# Designing a minibinder for a streptococcal N-acetyltransferase

The target was an N-acetyltransferase from Streptococcus parasuis, possibly a single domain of the protein. Its binding site combined strands offering backbone hydrogen bonds with helices and loops bearing hydrophobic and charged side chains. The starting binder had 66 residues, arranged as a short strand and three helices, with a long loop between the last two.

Target sequence: MKDLNLVAEADGQLVGHILYVASEITADGIRLPSLTFGPFSISPEHRGRGCGQALLEHSMALAENSGAVLVAITGFPDYYSRFGFVKGKEVGIRYQEDPEADYFLVKLFRPEALDDRDWWFTDPPGYEVNEAELQVFDQTFSAKEKLVLPGQLGE

Starting binder sequence: MIITLRDLLERLGLMDEDLEQLGRIVYRILYYYAGHSIPGNHPMTDEEKRRAAYITADEFIKELEN

Computed backbone of the complex, before any changes:
Amino acid sequence: MKDLNLVAEADGQLVGHILYVASEITADGIRLPSLTFGPFSISPEHRGRGCGQALLEHSMALAENSGAVLVAITGFPDYYSRFGFVKGKEVGIRYQEDPEADYFLVKLFRPEALDDRDWWFTDPPGYEVNEAELQVFDQTFSAKEKLVLPGQLGE
Amino acid sequence: MIITLRDLLERLGLMDEDLEQLGRIVYRILYYYAGHSIPGNHPMTDEEKRRAAYITADEFIKELEN
Repeated sequence: MKDLNLVAEADGQLVGHILYVASEITADGIRLPSLTFGPFSISPEHRGRGCGQALLEHSMALAENSGAVLVAITGFPDYYSRFGFVKGKEVGIRYQEDPEADYFLVKLFRPEALDDRDWWFTDPPGYEVNEAELQVFDQTFSAKEKLVLPGQLGE
Repeated sequence: MIITLRDLLERLGLMDEDLEQLGRIVYRILYYYAGHSIPGNHPMTDEEKRRAAYITADEFIKELEN
């Protein structure tokens, strides 16, 4: 998603990253646009200082303006509940991969769009990593010399 | 502050359209030393870091094509 691949900087350091991917929810052949995010990570040195909250809040404001009706994730309810995430099954949206999951969470931007239907979410194609291709990518770290970044080769 | 990955890569002179090269760049600048998963509130494993870098680079390149 344009503008939804975001990096946080603090104290001259890269301290966080969040990526949103386009997704959808479906009911009876009807499709509504949604977003999911992952990865979402914060540097250990900046845990508990509000960097994750700032990154998540900023990115969700952009996500709300994207036209998506919701954000759906897998995650710990305790952390995400204060950002308005609820269990999807409690609002009529079930995770196809585990329909009773307590770890499937949604933040509704447009709750009126859901009607009284039973909605389904599945991981979007953007997360369908070909495991053979990922394994080849992983081997580039184990079978090759450590990557030297451009502009850092002064040694 | 919060910037796009595109703006960061352009600032650092690290833009690359090759998936494997961009994936390594993302891994090194965002994940090699410091990744911590917020959903799990735990240090990321090397496998989680490599997967995160691959997914990020793949999505970035798809955005360039559109």

All structures and binding changes here came from computer predictions, not measurements. A script chose the replacements, always applying them to the best design so far.

1. The first design carried M44A/R51M. Binder M44 had grazed target S41, while binder R51 had rested against target V129 and L134 and formed a salt bridge with E131. Predicted affinity decreased relative to the starting design. The alanine made no steady contact, and the methionine only brushed target L134. Losing the arginine's hold around target V129 may have mattered, although hydrogen bonds also disappeared elsewhere.

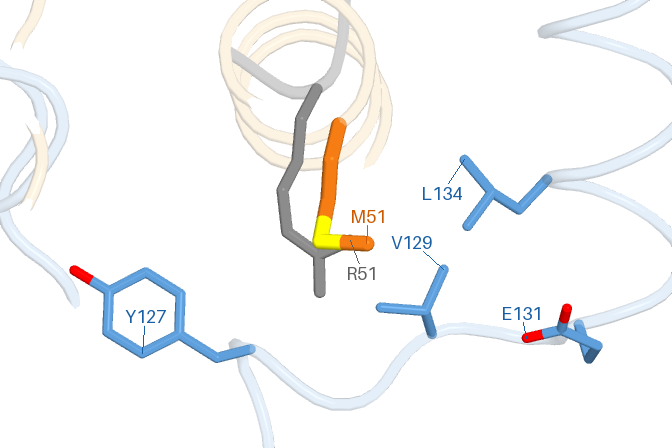
R51M near target Y127, V129, E131 and L134, with the old side chain gray, the new one orange and target residues blue. The close-ups each come from a single predicted structure, whose polar contacts are dashed; only those that persist from model to model count as bonds in the text.

2. Next came L5Y/R28I. Binder L5 had touched target N5 and V7, bonding to the N5 backbone, and binder R28 had lain against target K146 and L147. With these introduced, computed affinity fell. The tyrosine held on to target N5 but lost V7, while the isoleucine met target L147, V148 and L149. A bulky ring may have fitted position 5 less well than leucine.

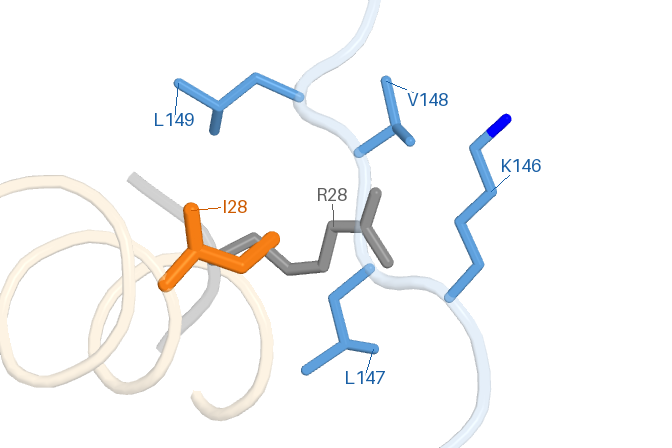
R28I beside target K146, L147, V148 and L149.

3. L5A/L8F changed two binder leucines that met target V7, with L5 also touching target N5 and L8 reaching target L14. Following these replacements, the binder was predicted to bind much more weakly. The alanine lost target V7, while the phenylalanine kept the old contacts and added target E9. Shrinking one leucine and enlarging its neighbor probably upset their fit against the strand.

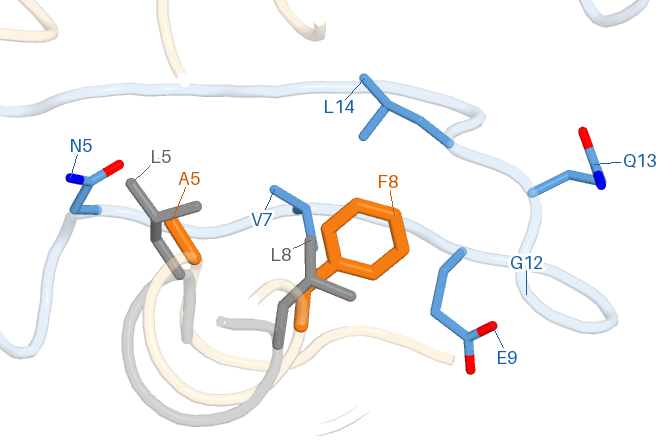
L5A and L8F with target N5, V7, E9 and L14.

4. Before Y27L/E59S, binder Y27 had leaned on target F141, and binder E59 had touched target L19 and bonded to the backbone of target M1. With the pair in place, modelled binding fell. The leucine met target F137 instead, and the serine kept target L19 while hydrogen-bonding to D3. The smaller leucine may have been a poor substitute for a ring beside the target's phenylalanines.

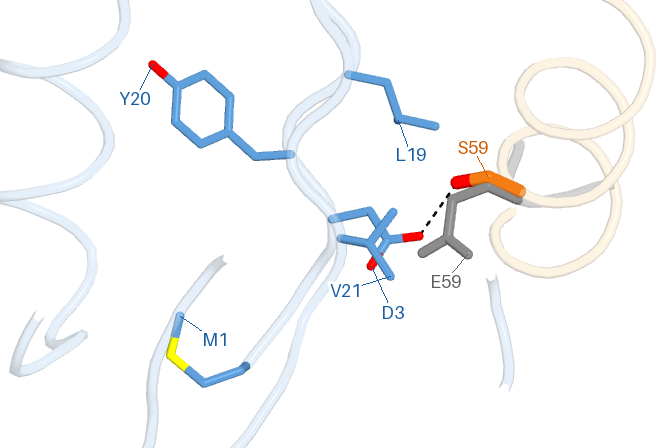
E59S among target M1, D3, L19 and V21.

5. P39R/F60L replaced a binder proline that sat against target Y80 and a phenylalanine that skimmed target N5. The pair kept predicted affinity near baseline, so the starting binder remained the best design so far. The arginine hydrogen-bonded to the backbone of target F37, and the leucine remained peripheral. Contacts gained and lost across the interface may have roughly cancelled.

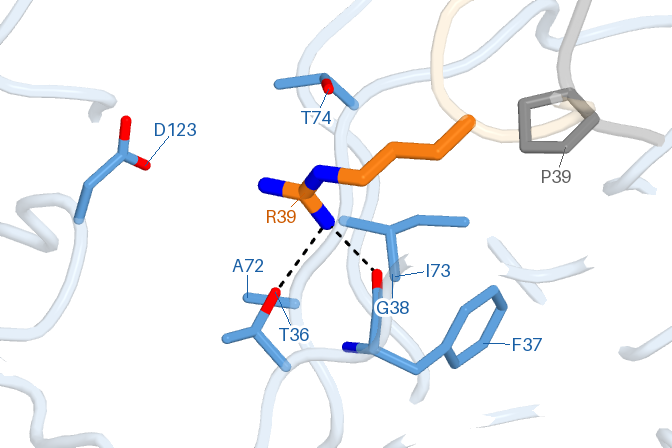
P39R near target T36, F37, G38, T74 and D123.

6. In S37Y/E63A, the outgoing serine had only brushed target F40, whereas the glutamate had bonded to the backbone of target M1 and K2. Predicted affinity increased, and both replacements were carried forward. Binder Y37 made a backbone hydrogen bond with target I42 and nestled against I42, P44 and R47, while binder A63 had no steady partner. The binder also shifted, bringing its Y27 against target F137 and D138, with a hydrogen bond to the latter. The new ring plausibly anchored the loop, but its effect could not be separated from that of E63A.

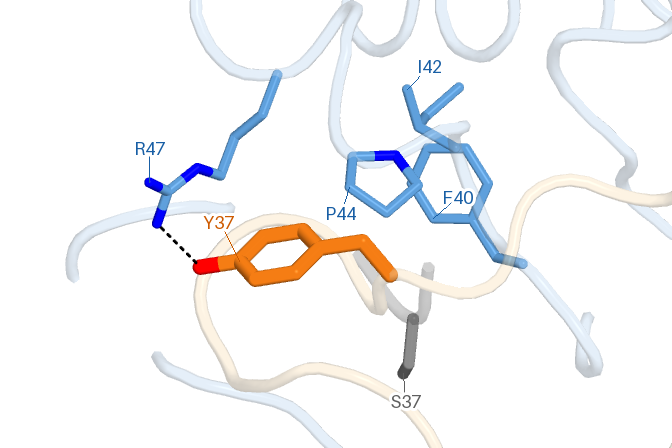
S37Y with target F40, I42, P44 and R47.

7. The next design added L5S/I38M. Binder L5 now contacted only target N5, and binder I38 lightly touched target F40. With these introduced, computed affinity fell sharply. The serine added a hydrogen bond to target N5 and the methionine made only glancing contacts, but the binder shifted and its Y27 lost target D138. A small polar residue may have failed to support the first helix as leucine had.

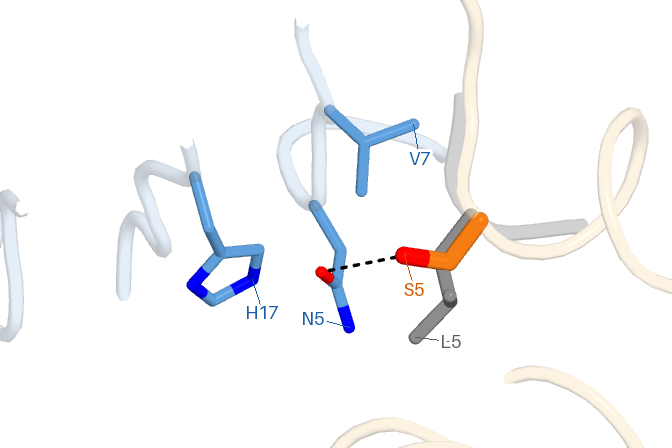
L5S beside target N5, V7 and H17.

8. G35P/G40I replaced two glycines in the binder's loop. G35 had hydrogen-bonded through its backbone to target S41, and G40 had grazed target F76 and Y79. Following the change, the binder was expected to bind far more weakly. Neither new residue made firm contact, the pose moved, and binder H36 and Y37 lost their backbone bonds to target I42. Proline and isoleucine allow fewer backbone shapes than glycine, which probably distorted the loop.

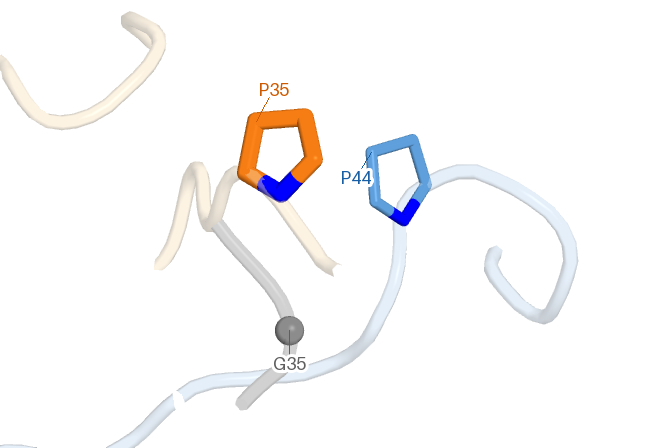
G35P near target P44, with the old binder laid onto the new pose.

9. Y27L/A63M altered the binder tyrosine that engaged target F137 and D138, plus an alanine with no steady contact. With both in place, predicted binding fell steeply. The leucine touched target F137 and F141 but could not hydrogen-bond to D138, and the methionine reached target D3. Together with design 4, this suggested that tyrosine suited position 27, although Y27L was never tested alone.

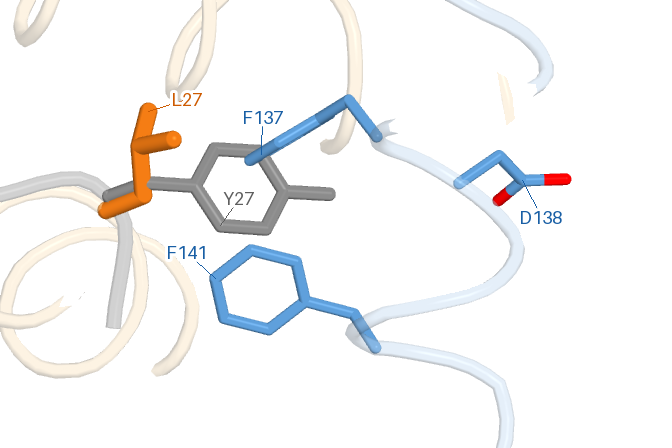
Y27L with target F137, D138 and F141.

10. Before G23K/N41S, binder G23 had scarcely reached target F137, and binder N41 had rested on target F76. Against the best design so far, the pair raised predicted affinity, and both were kept. The lysine lay against target F137, the serine retained target F76, and binder I29 picked up target L149. Lysine's long carbon chain can cover an aromatic ring, and it favors a helix more than glycine does. Either property might have helped, as might the smaller loop residue.

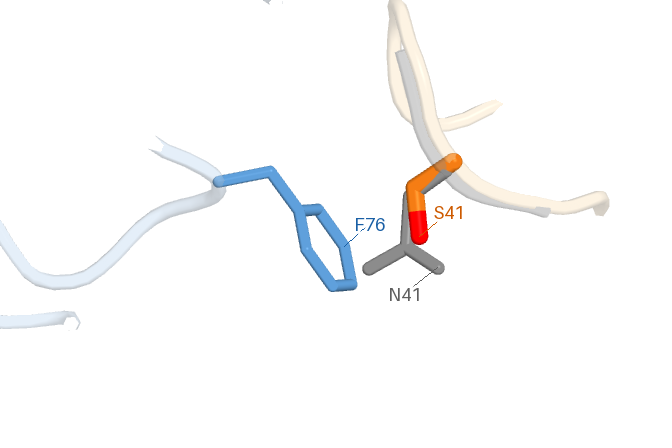
N41S beside target F76.

11. L8I/L30W changed binder leucines that touched target V7 and H17, respectively. Modelled affinity decreased greatly relative to the best design so far. The isoleucine added target L14 and the tryptophan hydrogen-bonded to target H17, while binder I2 lost target L6. These contacts did not explain so large a drop, though the new side chains may have been awkward shapes to accommodate.

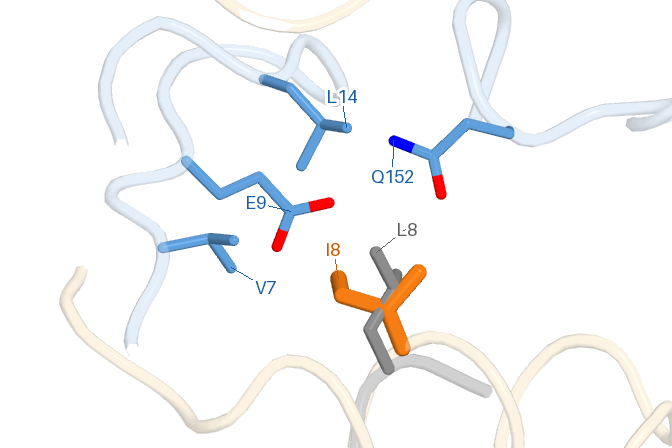
L8I among target V7, E9, L14 and Q152.

12. In L30S/G40I, the binder's leucine had lain against target H17, and its glycine had skimmed target F76 and Y79. With these introduced, predicted affinity fell a long way. The serine hardly reached target H17. The isoleucine gained a backbone bond with target F40 and contacts with F40, Y79 and Y80, but binder Y37 lost its bond to target I42 and its hold on P44 and R47. The loop may have traded a better anchor for a poorer one, on top of the lost packing at position 30.

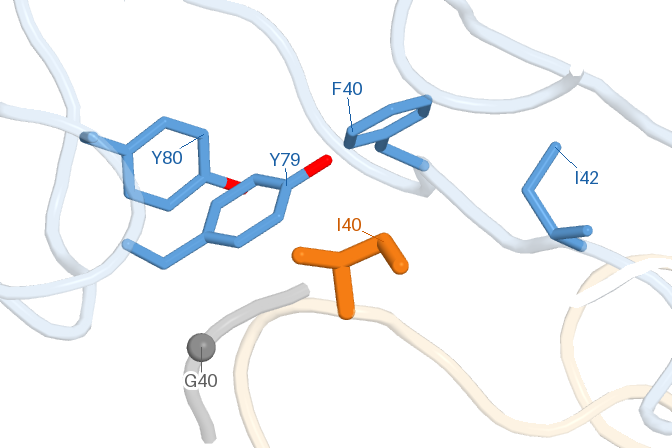
G40I near target F40, I42, Y79 and Y80, with the old binder laid onto the new pose.

13. Then came M1K/I55M. Binder M1 had paired its backbone with target E9, and binder I55 had sat against target Y127 and V129. Following the replacements, the binder was predicted to bind more weakly. The lysine preserved the backbone bond, while the new methionine kept target Y127 but exchanged V129 for L19 and P39. Compact, branched isoleucine may have suited this hydrophobic patch better.

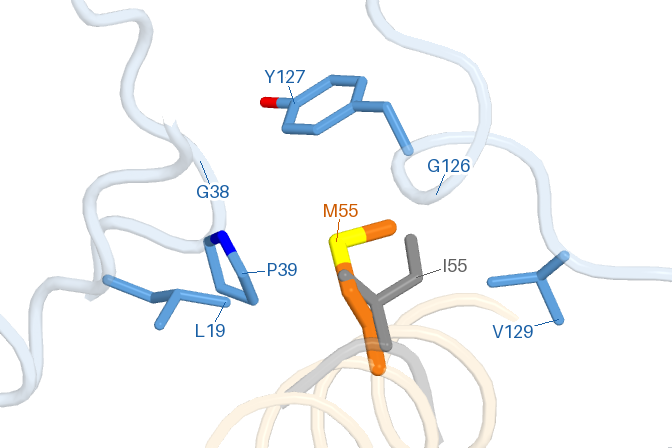
I55M with target L19, P39, Y127 and V129.

14. G35Y/E59F replaced a binder glycine loosely touching target S41, I42 and S43, and a glutamate lying on target L19 and V21. With both in place, computed binding stayed about level, and neither was kept. The tyrosine hydrogen-bonded to target H17 and met P39 and S41, and the phenylalanine added target G126 and Y127. Binder Y37 lost its packing against target I42 and P44, perhaps offsetting those gains.

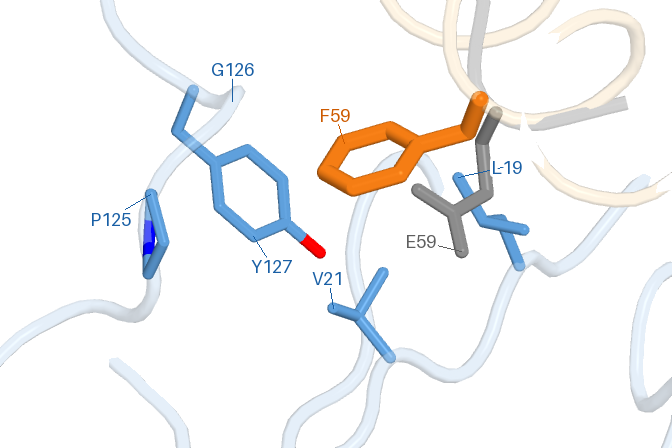
E59F among target L19, V21, G126 and Y127.

15. R28N/R51Y removed two binder arginines. R28 had contacted target F141, K146 and L149, while R51 had touched target V129 and bonded to the backbone of target Y127. The pair left predicted affinity around baseline and was not adopted. The tyrosine reproduced the interactions of R51, whereas the asparagine made only faint contacts. Neither positive charge appeared essential in this pose.

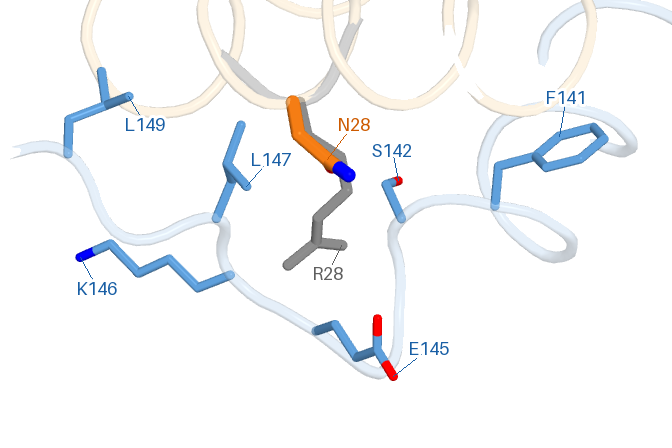
R28N near target F141, E145, K146, L147 and L149.

16. Before L30M/E59I, binder L30 had touched target H17, and binder E59 had touched target L19 and V21. Modelled affinity roughly matched that of the best design so far, which stayed in place. The methionine retained target H17, and the isoleucine retained target L19. Methionine's resemblance to leucine in size and greasiness probably made it easier to accommodate than tryptophan or serine.

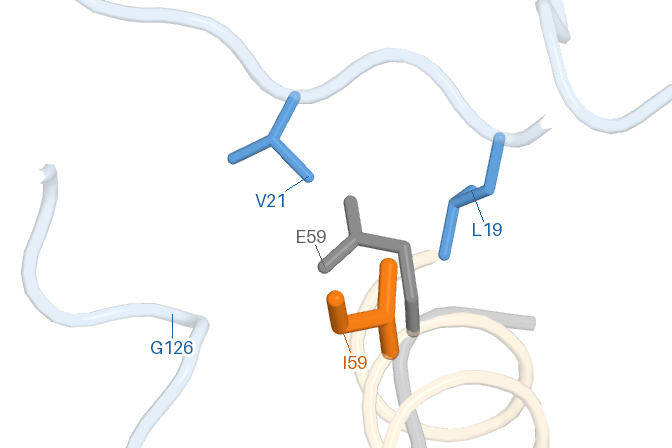
E59I beside target L19, V21 and G126.

17. L12M/R50Y changed a binder leucine that brushed target P150 and L153, and an arginine that formed a salt bridge with target D138. With these introduced, predicted affinity held about steady, and the pair was set aside. The methionine settled against target L149 and P150, and the tyrosine still touched target D138. The salt bridge was perhaps dispensable, or the new packing made up for it.

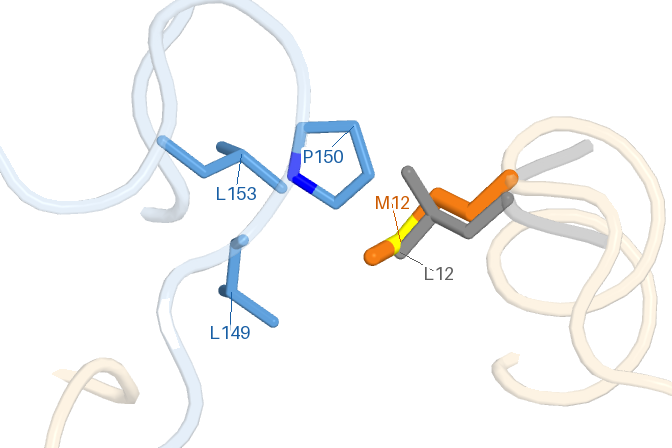
L12M with target L149, P150 and L153.

18. In G40M/S41H, the binder's glycine had lightly touched target F76 and Y79, and its serine had rested on target F76. Following the change, the binder was expected to bind more weakly. The methionine only grazed target F76, and the histidine met target Y103 instead. Binder Y37 again lost its backbone bond to target I42, suggesting that larger residues here pulled the loop out of position.

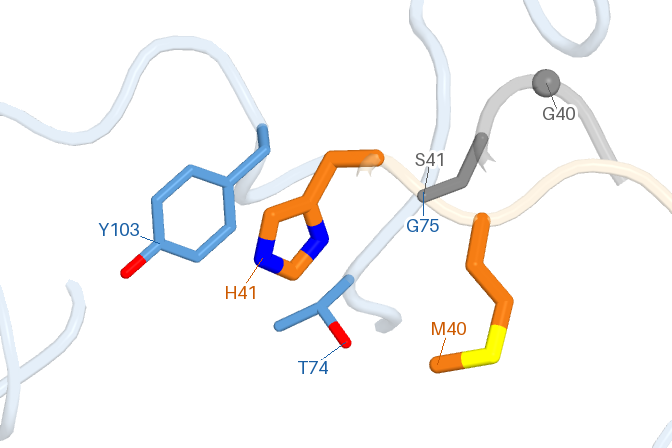
G40M and S41H near target T74, G75 and Y103, with the old binder laid onto the new pose.

The best design overall was design 10, which carried G23K/S37Y/N41S/E63A. Its predicted binding was far better than that of the starting binder, and its interface was modelled with confidence.

Final binder sequence: MIITLRDLLERLGLMDEDLEQLKRIVYRILYYYAGHYIPGSHPMTDEEKRRAAYITADEFIKALEN

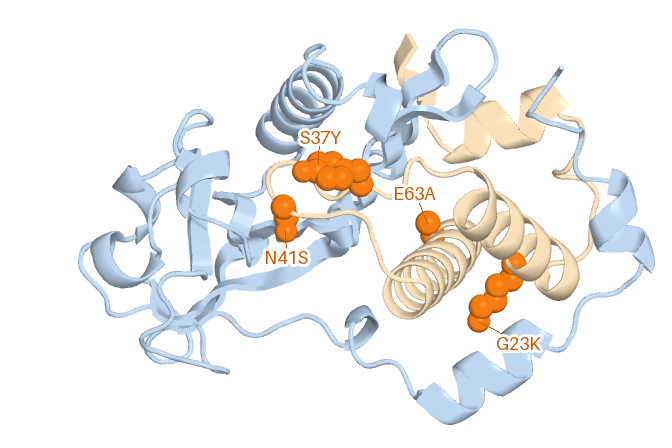
The final complex, with the target pale blue, the binder pale orange and side chains that differ from the start shown as orange spheres.

Because replacements came in pairs, the preferences of single positions remained inferences. At the binder's front end, the predictions favored backbone bonds from positions 1, 3 and 5 to target E9, V7 and N5, backed by hydrophobic I2 and leucines at 5 and 8. Every design that changed either leucine fared worse.

Along the other helices, they favored tyrosine at 27, offering a ring to target F137 and F141 and a hydrogen bond to D138, with lysine at 23 also covering target F137. They preferred a medium-sized nonpolar residue at 30 against target H17, and isoleucine at 55 against target Y127 and V129. Position 51 accepted arginine or tyrosine, both of which reached target V129, while the charges at 28, 50 and 59 appeared replaceable.

In the loop, the predictions favored tyrosine at 37 with its backbone bonded to target I42, glycine at 40 and a small residue at 41 beside target F76. They argued against proline at 35, bulk at 40, tryptophan or serine at 30, and new contacts gained at the cost of the loop's backbone pairing with target I42.